# Fitting a helical minibinder to the strands of a tail terminator

A β-strand surface that mixes small nonpolar patches with long, charged side chains poses a chemical problem: a binder must cover the patches without burying charges unpaired. Here that surface belonged to a tail terminator from Alphaproteobacteria.

Target sequence: MSSLAVKTAVRARLTALWDPVNAAIREPNRSFDPQGRPWIDIRFPGAGADRADIGDAENPLWNEVGAFMVDVYIPAGDGPDLADALAEAAAAIFQGREFDGVECRNRLPGQSGERAPEGMQGAWWGVSFGIGYRYQSIGSP

Starting binder, 75 residues: SRVEELERILNKLYSTHVPLDALEMEAEDKQKREGDSPEIREAIKTLQDLQARVVALIEAVLAELAKAKEAERRQ

Predicted complex (target, then binder):
């Protein structure tokens, strides 16, 4: 699982560089109503691995290695082009970039045609991609 | 179900790619610190080739997953 430092840095970078006119940014565990507009989400998947597995095997420095997923949702029924364009704009914020000790590398393919998370109002069509990263803590041994 | 099986496989492929990318990063860091050698070039290339194979598998599983989801919607 990704550390708080990585989650904070990734979300802060999206907030700083993403124009909310293009798509609203969903915050986890908060009320969110996109009002029929495109929206974007970041997930830090625990794909069978927990946070204790990330970084604890690294020596002599703390190295956290992982991936985060970026999800883009648009209203259903208008084809894939807007979602693909927004996904590409979001990938450009992260792919190959380094910030706050987070070194982002390859873009990984994700699902297409995803329905929005349970409880979201409206019909949505989503695309996702992954970003692999390495994080080395400042002052780590 | 077919969808659940493919999602499990997909998750394993993502989990496989992450450490390969990390190993390539470490090999590249070693090359910068200690200089180039045939051994480190070969390791980097092997890691890149393995990652490319994993990405190809992810793409294939994603295509099959899309088909499986469509089939379930028609039922």
């Amino acid at each position: 699982m990704s550390s708080l430092a990585v989650k904070t840095a990734v979300r802060a970078r999206l907030t700083a560089l993403w124009d909310p006119v293009n798509a609203a940014i969903r915050e986890p565990n908060r009320s969110f109503d996109p009002q029929g507009r495109p929206w974007i989400d970041i997930r830090f998947p625990g794909a069978g691995a927990d946070r204790a597995d990330i970084g604890d095997a690294e020596n002599p420095l703390w190295n956290e290695v992982g991936a985060f997923m970026v999800d883009v949702y648009i209203p259903a029924g208008d084809g894939p082009d807007l979602a693909d364009a927004l996904a590409e704009a979001a990938a450009a914020i992260f792919q190959g970039r380094e910030f706050d000790g987070v070194e982002c590398r390859n873009r990984l393919p994700g699902q297409s045609g995803e329905r929005a998370p349970e409880g979201m109002q409206g019909a949505w069509w989503g695309v996702s991609f992954g970003i692999g990263y390495r994080y080395q803590s400042i002052g780590s041994p | 179900s077919r969808v659940e099986e493919l999602e499990r496989i997909l998750n394993k492929l993502y989990s496989t790619h992450v450490p390969l990318d990390a190993l390539e990063m470490e090999a590249e860091d070693k090359q910068k610190r200690e200089g180039d050698s045939p051994e480190i070039r070969e390791a980097i290339k092997t890691l890149q080739d393995l990652q490319a194979r994993v990405v190809a598998l992810i793409e294939a599983v994603l295509a099959e997953l899309a088909k499986a989801k469509e089939a379930e919607r028609r039922q």

All structures and binding outcomes here were computed, not measured. Each step altered the parent, meaning the best design so far. The starting binder had no reliably modelled position on the target.

## Step 1: Met25→Phe/Gln31→Arg

With Met25→Phe/Gln31→Arg, the binder's predicted affinity for the target rose. A defined complex emerged, with Phe25 on helix 1 lying against the target's Arg105, Tyr133 and Arg134. Aromatic rings suit arginine's flat, charged end, and Arg31 made no lasting contact, so Phe25 was the likelier contributor. This variant became the parent.

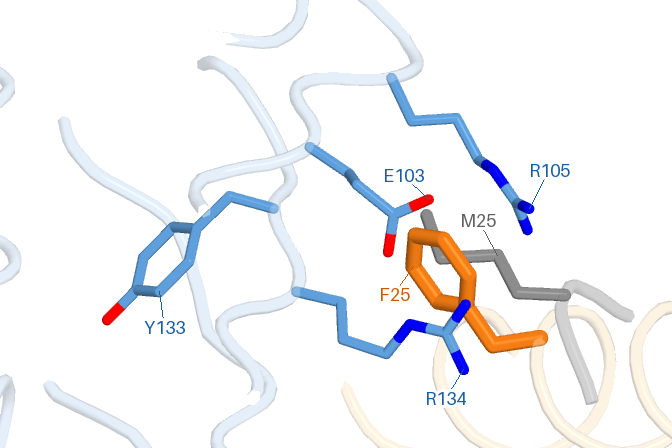
Met25→Phe by the target's Arg105, Tyr133 and Arg134, with the old side chain gray, the new orange and target residues blue. The close-ups each come from a single predicted structure, whose polar contacts are dashed; only those that persist from model to model count as bonds in the text.

## Step 2: Phe25→Tyr/Leu62→Gly/Leu65→Ile

With Phe25→Tyr/Leu62→Gly/Leu65→Ile in place, predicted binding fell. No convincing complex remained. On the parent's helix 2, Leu62 had covered the target's Pro109, Gly110 and Gln111, and Leu65 had touched Gln111. Glycine removes such packing and destabilizes helices, though any of the substitutions could have hurt.

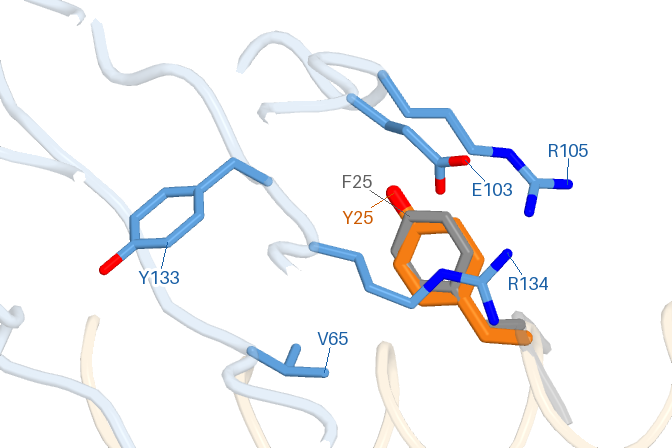
Phe25→Tyr near the target's Arg105, Tyr133 and Arg134.

## Step 3: Asp21→Trp/Phe25→Ile/Leu65→His

When Asp21→Trp/Phe25→Ile/Leu65→His was introduced, binding was predicted to weaken. The binder's placement became uncertain. Asp21 had only grazed the target's Arg105 and Gly132, so losing Phe25's flat face or Leu65's nonpolar contact may have mattered more.

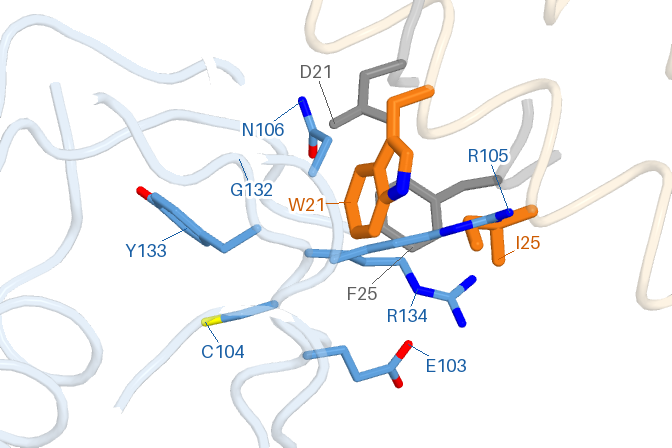
Asp21→Trp and Phe25→Ile near the target's Arg105, Gly132 and Arg134.

## Step 4: Asp21→Glu/Phe25→Glu/Asp29→Tyr

With Asp21→Glu/Phe25→Glu/Asp29→Tyr, computed affinity dropped. The variant had no dependable docked position. It gave up both the ring and Asp29's salt bridge to the target's Arg134, and glutamate beside the arginines apparently could not compensate.

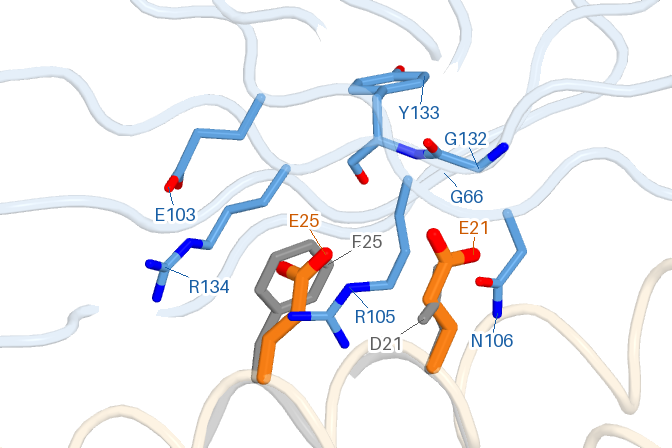
Phe25→Glu and Asp21→Glu, overlaid on the parent's pose, near the target's Arg105 and Arg134.

## Step 5: Tyr14→Glu/Glu28→Met/Leu62→Ala

With Tyr14→Glu/Glu28→Met/Leu62→Ala in place, predicted binding fell sharply. The complex lost definition. Tyr14 had rested on the target's Leu108 and hydrogen-bonded to the Pro109 backbone, while Glu28 had paired with Arg105. With Leu62 also shortened, the damage could not be apportioned.

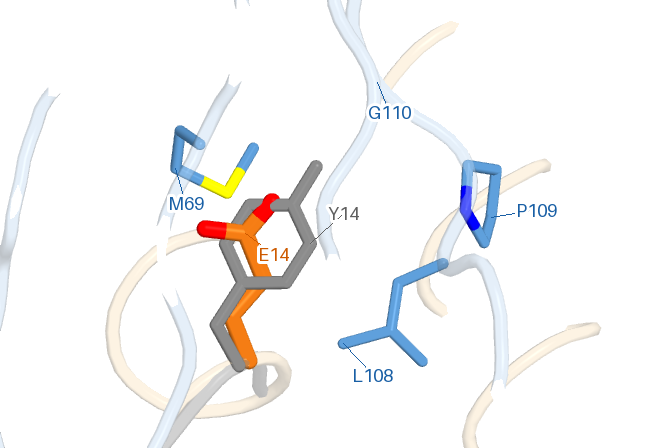
Tyr14→Glu, overlaid on the parent's pose, near the target's Leu108 and Pro109.

## Step 6: Tyr14→His

When Tyr14→His was introduced, binding was predicted to stay about the same. Histidine, another ring capable of hydrogen bonding, kept the contacts with the target's Leu108 and Pro109 backbone, although the binder's Glu59 left Pro109. The parent was retained.

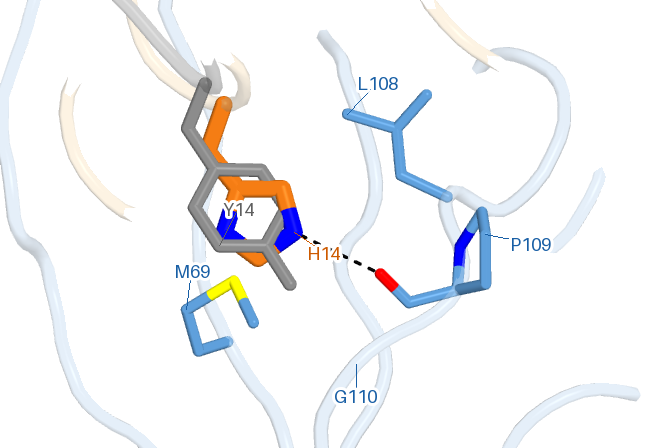
Tyr14→His beside the target's Leu108 and Pro109.

## Step 7: Gln51→Tyr/Leu62→Ala

With Gln51→Tyr/Leu62→Ala, predicted affinity declined. The binding position was again unresolved. Gln51 had merely brushed the target's Asn106, making Leu62 the stronger suspect: alanine is probably too short to cover the Pro109–Gln111 stretch.

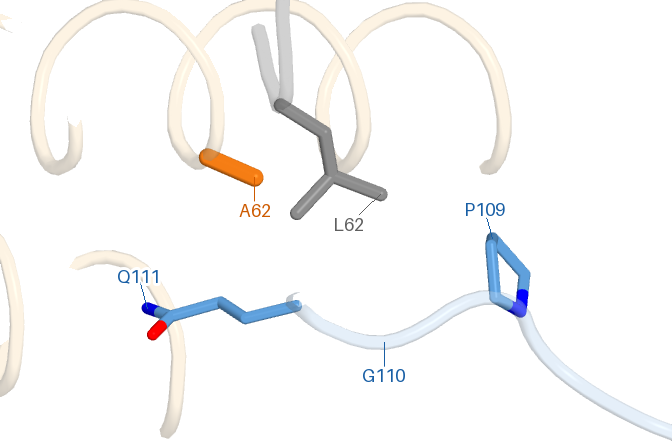
Leu62→Ala facing the target's Pro109, Gly110 and Gln111.

## Step 8: Val18→Leu/Asp21→Tyr/Val55→Gln

With Val18→Leu/Asp21→Tyr/Val55→Gln in place, modelled binding stayed level. Tyr21 lay against the target's Arg105 and Gly132 and hydrogen-bonded to the Asn106 backbone. However, Leu18 kept Gly66 but lost Val65, residue 55 shifted from Pro109 to Leu108, and the binder's Glu24 lost its Arg105 salt bridge. Gains and losses may have cancelled, and the parent stood.

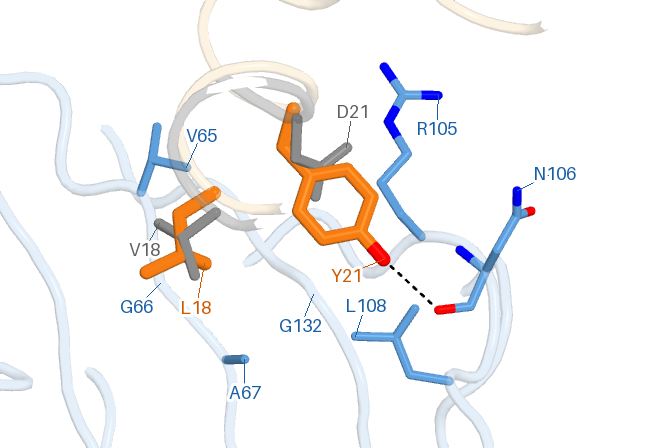
Asp21→Tyr and Val18→Leu near the target's Val65, Gly66, Arg105 and Asn106.

## Step 9: Leu10→Ile/Arg73→Lys

When Leu10→Ile/Arg73→Lys was introduced, little change in binding was predicted. Arg73 had sat near the target's similarly charged Arg115, whereas Lys73 paired with Glu114. Loss of Leu10's contact with the target's Gln111 perhaps offset this. Neither substitution was kept.

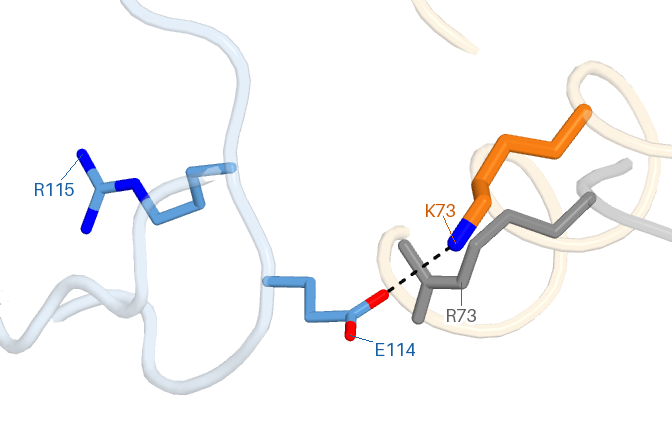
Arg73→Lys near the target's Glu114 and Arg115.

## Step 10: Asp21→Lys/Leu62→Ala

With Asp21→Lys/Leu62→Ala, computed affinity fell steeply. No reliable complex formed. Lysine would bring positive charge toward the target's Arg105, plausibly adding repulsion to the packing lost with Leu62.

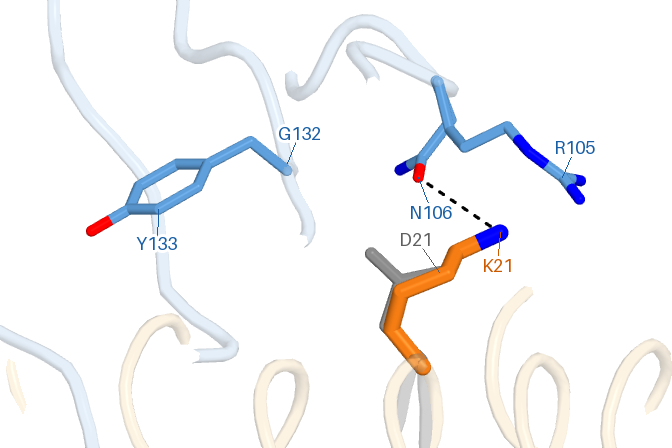
Asp21→Lys near the target's Arg105 and Gly132.

## Step 11: His17→Tyr

With His17→Tyr in place, predicted binding held steady. Tyrosine kept histidine's contact with the target's Leu108 and hydrogen-bonded to Asn106, while the binder's Phe25 lost Tyr133. A new hydrogen bond often just replaces one to water. The parent was unchanged.

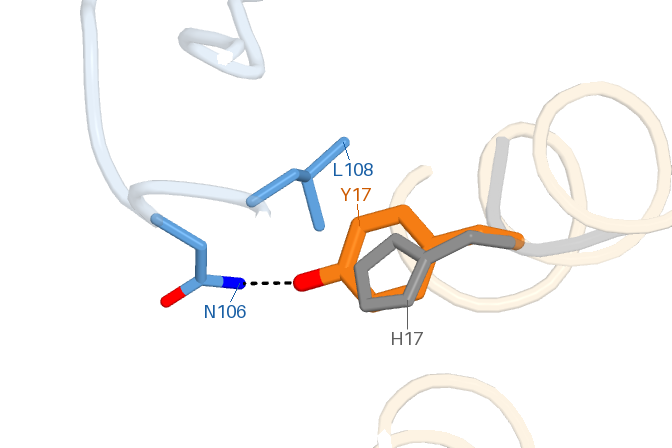
His17→Tyr beside the target's Asn106 and Leu108.

## Step 12: Lys12→Gly/His17→Asn/Lys69→Gln

When Lys12→Gly/His17→Asn/Lys69→Gln was introduced, binding was predicted to improve. Asn17 still touched the target's Leu108, and residue 12 stayed outside the interface. Gln69 preserved lysine's hydrogen bond to Gln111, while the salt bridge with Glu114 passed to the binder's Arg73. This exchange did not clearly explain the gain. All three substitutions were carried forward.

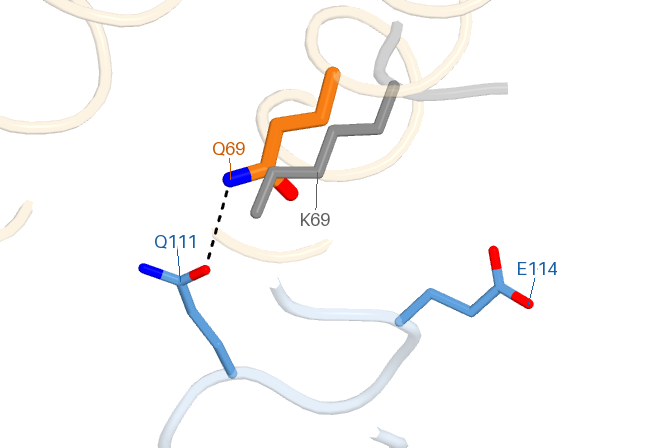
Lys69→Gln near the target's Gln111 and Glu114.

## Step 13: Arg53→Gln/Lys67→Ala

With Arg53→Gln/Lys67→Ala, predicted affinity increased. Neither helix 2 position engaged the target before or after, so contacts offered no explanation. Lower positive charge or alanine's preference for helices may have helped. This became the parent.

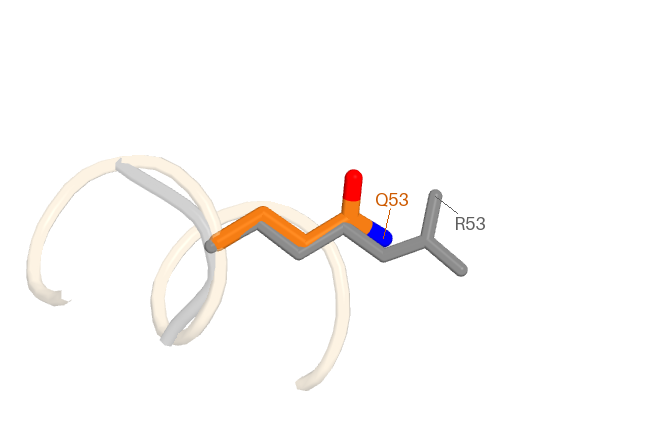
Arg53→Gln, with no target residue near enough to draw.

## Step 14: Asp21→Leu/Leu47→Tyr/Glu59→Lys

With Asp21→Leu/Leu47→Tyr/Glu59→Lys in place, modelled binding rose. Asp21 had by then formed a salt bridge with the target's Arg105, whereas Leu21 nestled among Val65, Arg105, Gly132 and Tyr133. Residue 59 stayed on Pro109, and residue 47 had no persistent contact. The binder's Glu24 stopped packing against Arg105, and its Arg73 lost Glu114. Leucine's broader nonpolar burial plausibly outweighed these losses, although it was never tested alone. All three were kept.

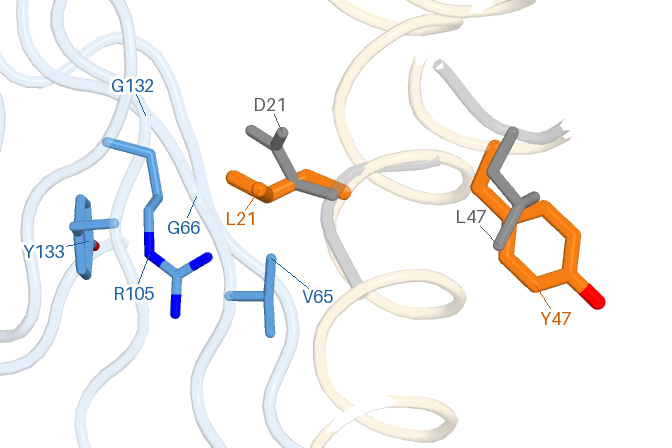
Asp21→Leu and Leu47→Tyr, shown with the target's Val65, Arg105, Gly132 and Tyr133.

## Step 15: Phe25→Leu/Asp29→Ser

When Phe25→Leu/Asp29→Ser was introduced, binding was predicted to weaken greatly. The binder no longer docked convincingly. Phe25 had spanned the target's Glu103, Arg105, Tyr133 and Arg134, with Asp29 pairing with Arg134. Nonpolar bulk was seemingly insufficient without the ring and its neighboring acid.

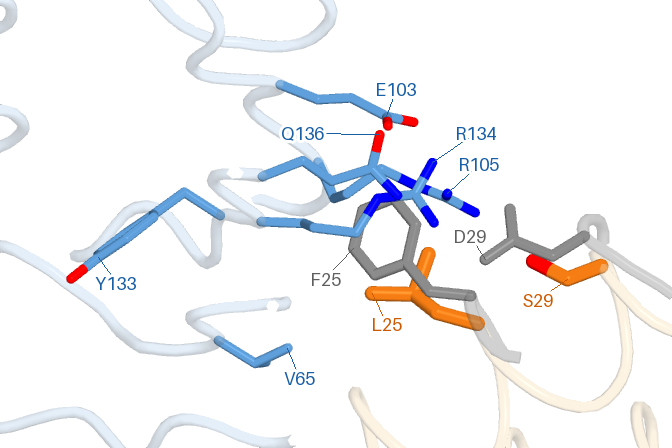
Phe25→Leu and Asp29→Ser near the target's Arg105 and Arg134.

## Step 16: Val18→Gln/Ala22→Glu

With Val18→Gln/Ala22→Glu, computed affinity fell. Gln18 gained a hydrogen bond to the target's Val65 backbone but lost Gly66. Glu22 still touched Val65 but approached the target's negative Asp50. Repulsion and polar groups on a nonpolar patch were both plausible costs.

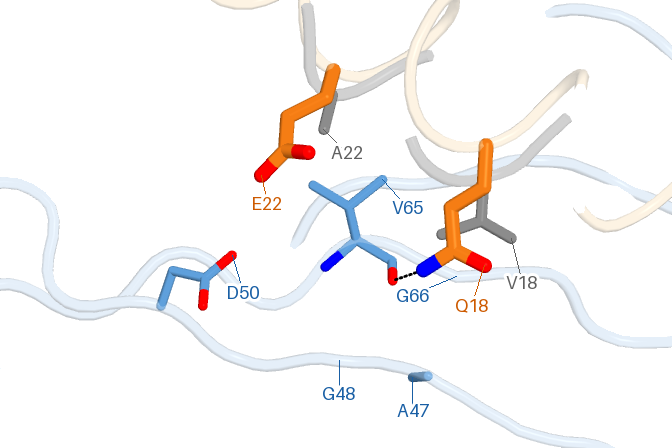
Val18→Gln and Ala22→Glu near the target's Asp50, Val65 and Gly66.

## Step 17: Phe25→Tyr/Ile58→Gln/Leu65→Ser

With Phe25→Tyr/Ile58→Gln/Leu65→Ser in place, predicted binding dropped markedly. The complex became ill-defined. Polar side chains replaced Ile58 on the target's Pro109 and Leu65 on Gln111, probably weakening helix 2's grip. As in step 2, the effect of Tyr25 could not be separated.

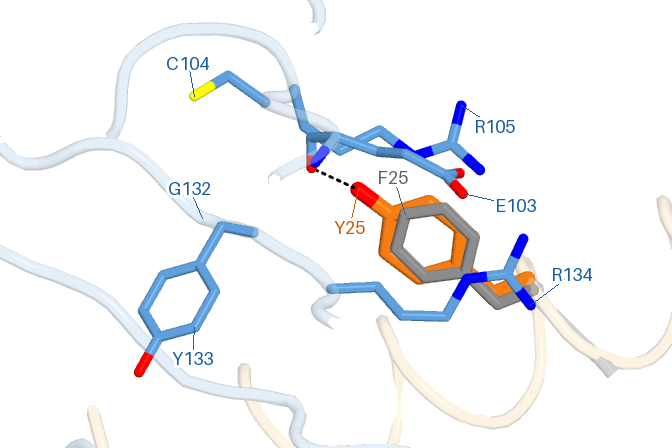
Phe25→Tyr near the target's Glu103, Arg105, Tyr133 and Arg134.

## Step 18: Pro19→Ser

When Pro19→Ser was introduced, binding was predicted to strengthen. Neither residue had a stable target contact. Proline interrupts helical hydrogen bonding, so serine may have steadied helix 1 between the interface residues 18 and 21. The substitution was kept.

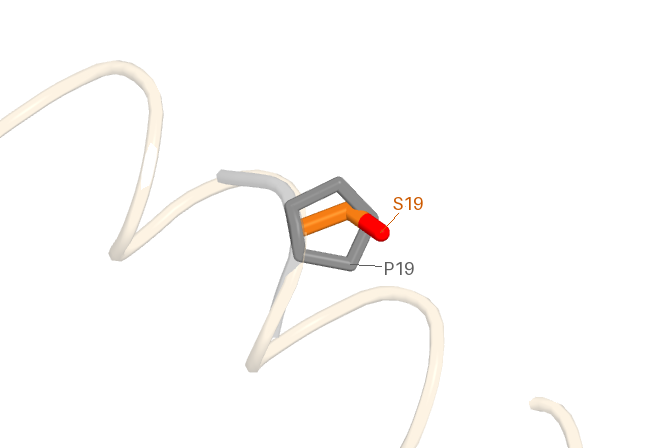
Pro19→Ser, with no target residue within drawing range.

## The resulting design

The best design combined steps 1, 12, 13, 14 and 18. Its interface was modelled with confidence, and its predicted binding far exceeded that of the start.

Final sequence: SRVEELERILNGLYSTNVSLLALEFEAEDKRKREGDSPEIREAIKTYQDLQAQVVALIKAVLAELAAAQEAERRQ

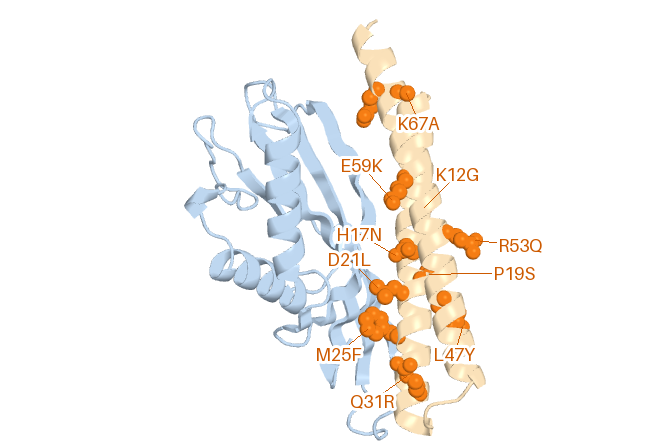
The final complex, with the target pale blue, the binder pale orange and side chains differing from the start as orange spheres.

## What this target wants from a binder

On helix 1, the predictions favored Phe25 against the target's Arg105 and Arg134, flanked by acids: Glu24 and Glu28 for Arg105, and Asp29 for Arg134. They also favored nonpolar Leu21, Val18 and Ala22 around the target's Val65. A hydrogen-bonding ring, tyrosine or histidine, suited position 14 by the target's Leu108 and Pro109, while position 17 accepted several side chains.

On helix 2, they favored nonpolar cover for the target's Pro109–Gln111 stretch, chiefly from Leu62, Ile58 and Leu65, with Gln69 hydrogen-bonding to Gln111.

The predictions argued against replacing Phe25, shrinking Leu62, placing like charges near the target's Arg105 or Asp50, and leaving proline at binder position 19. Only the proline was tested alone, so the other warnings remain inferences from combined substitutions.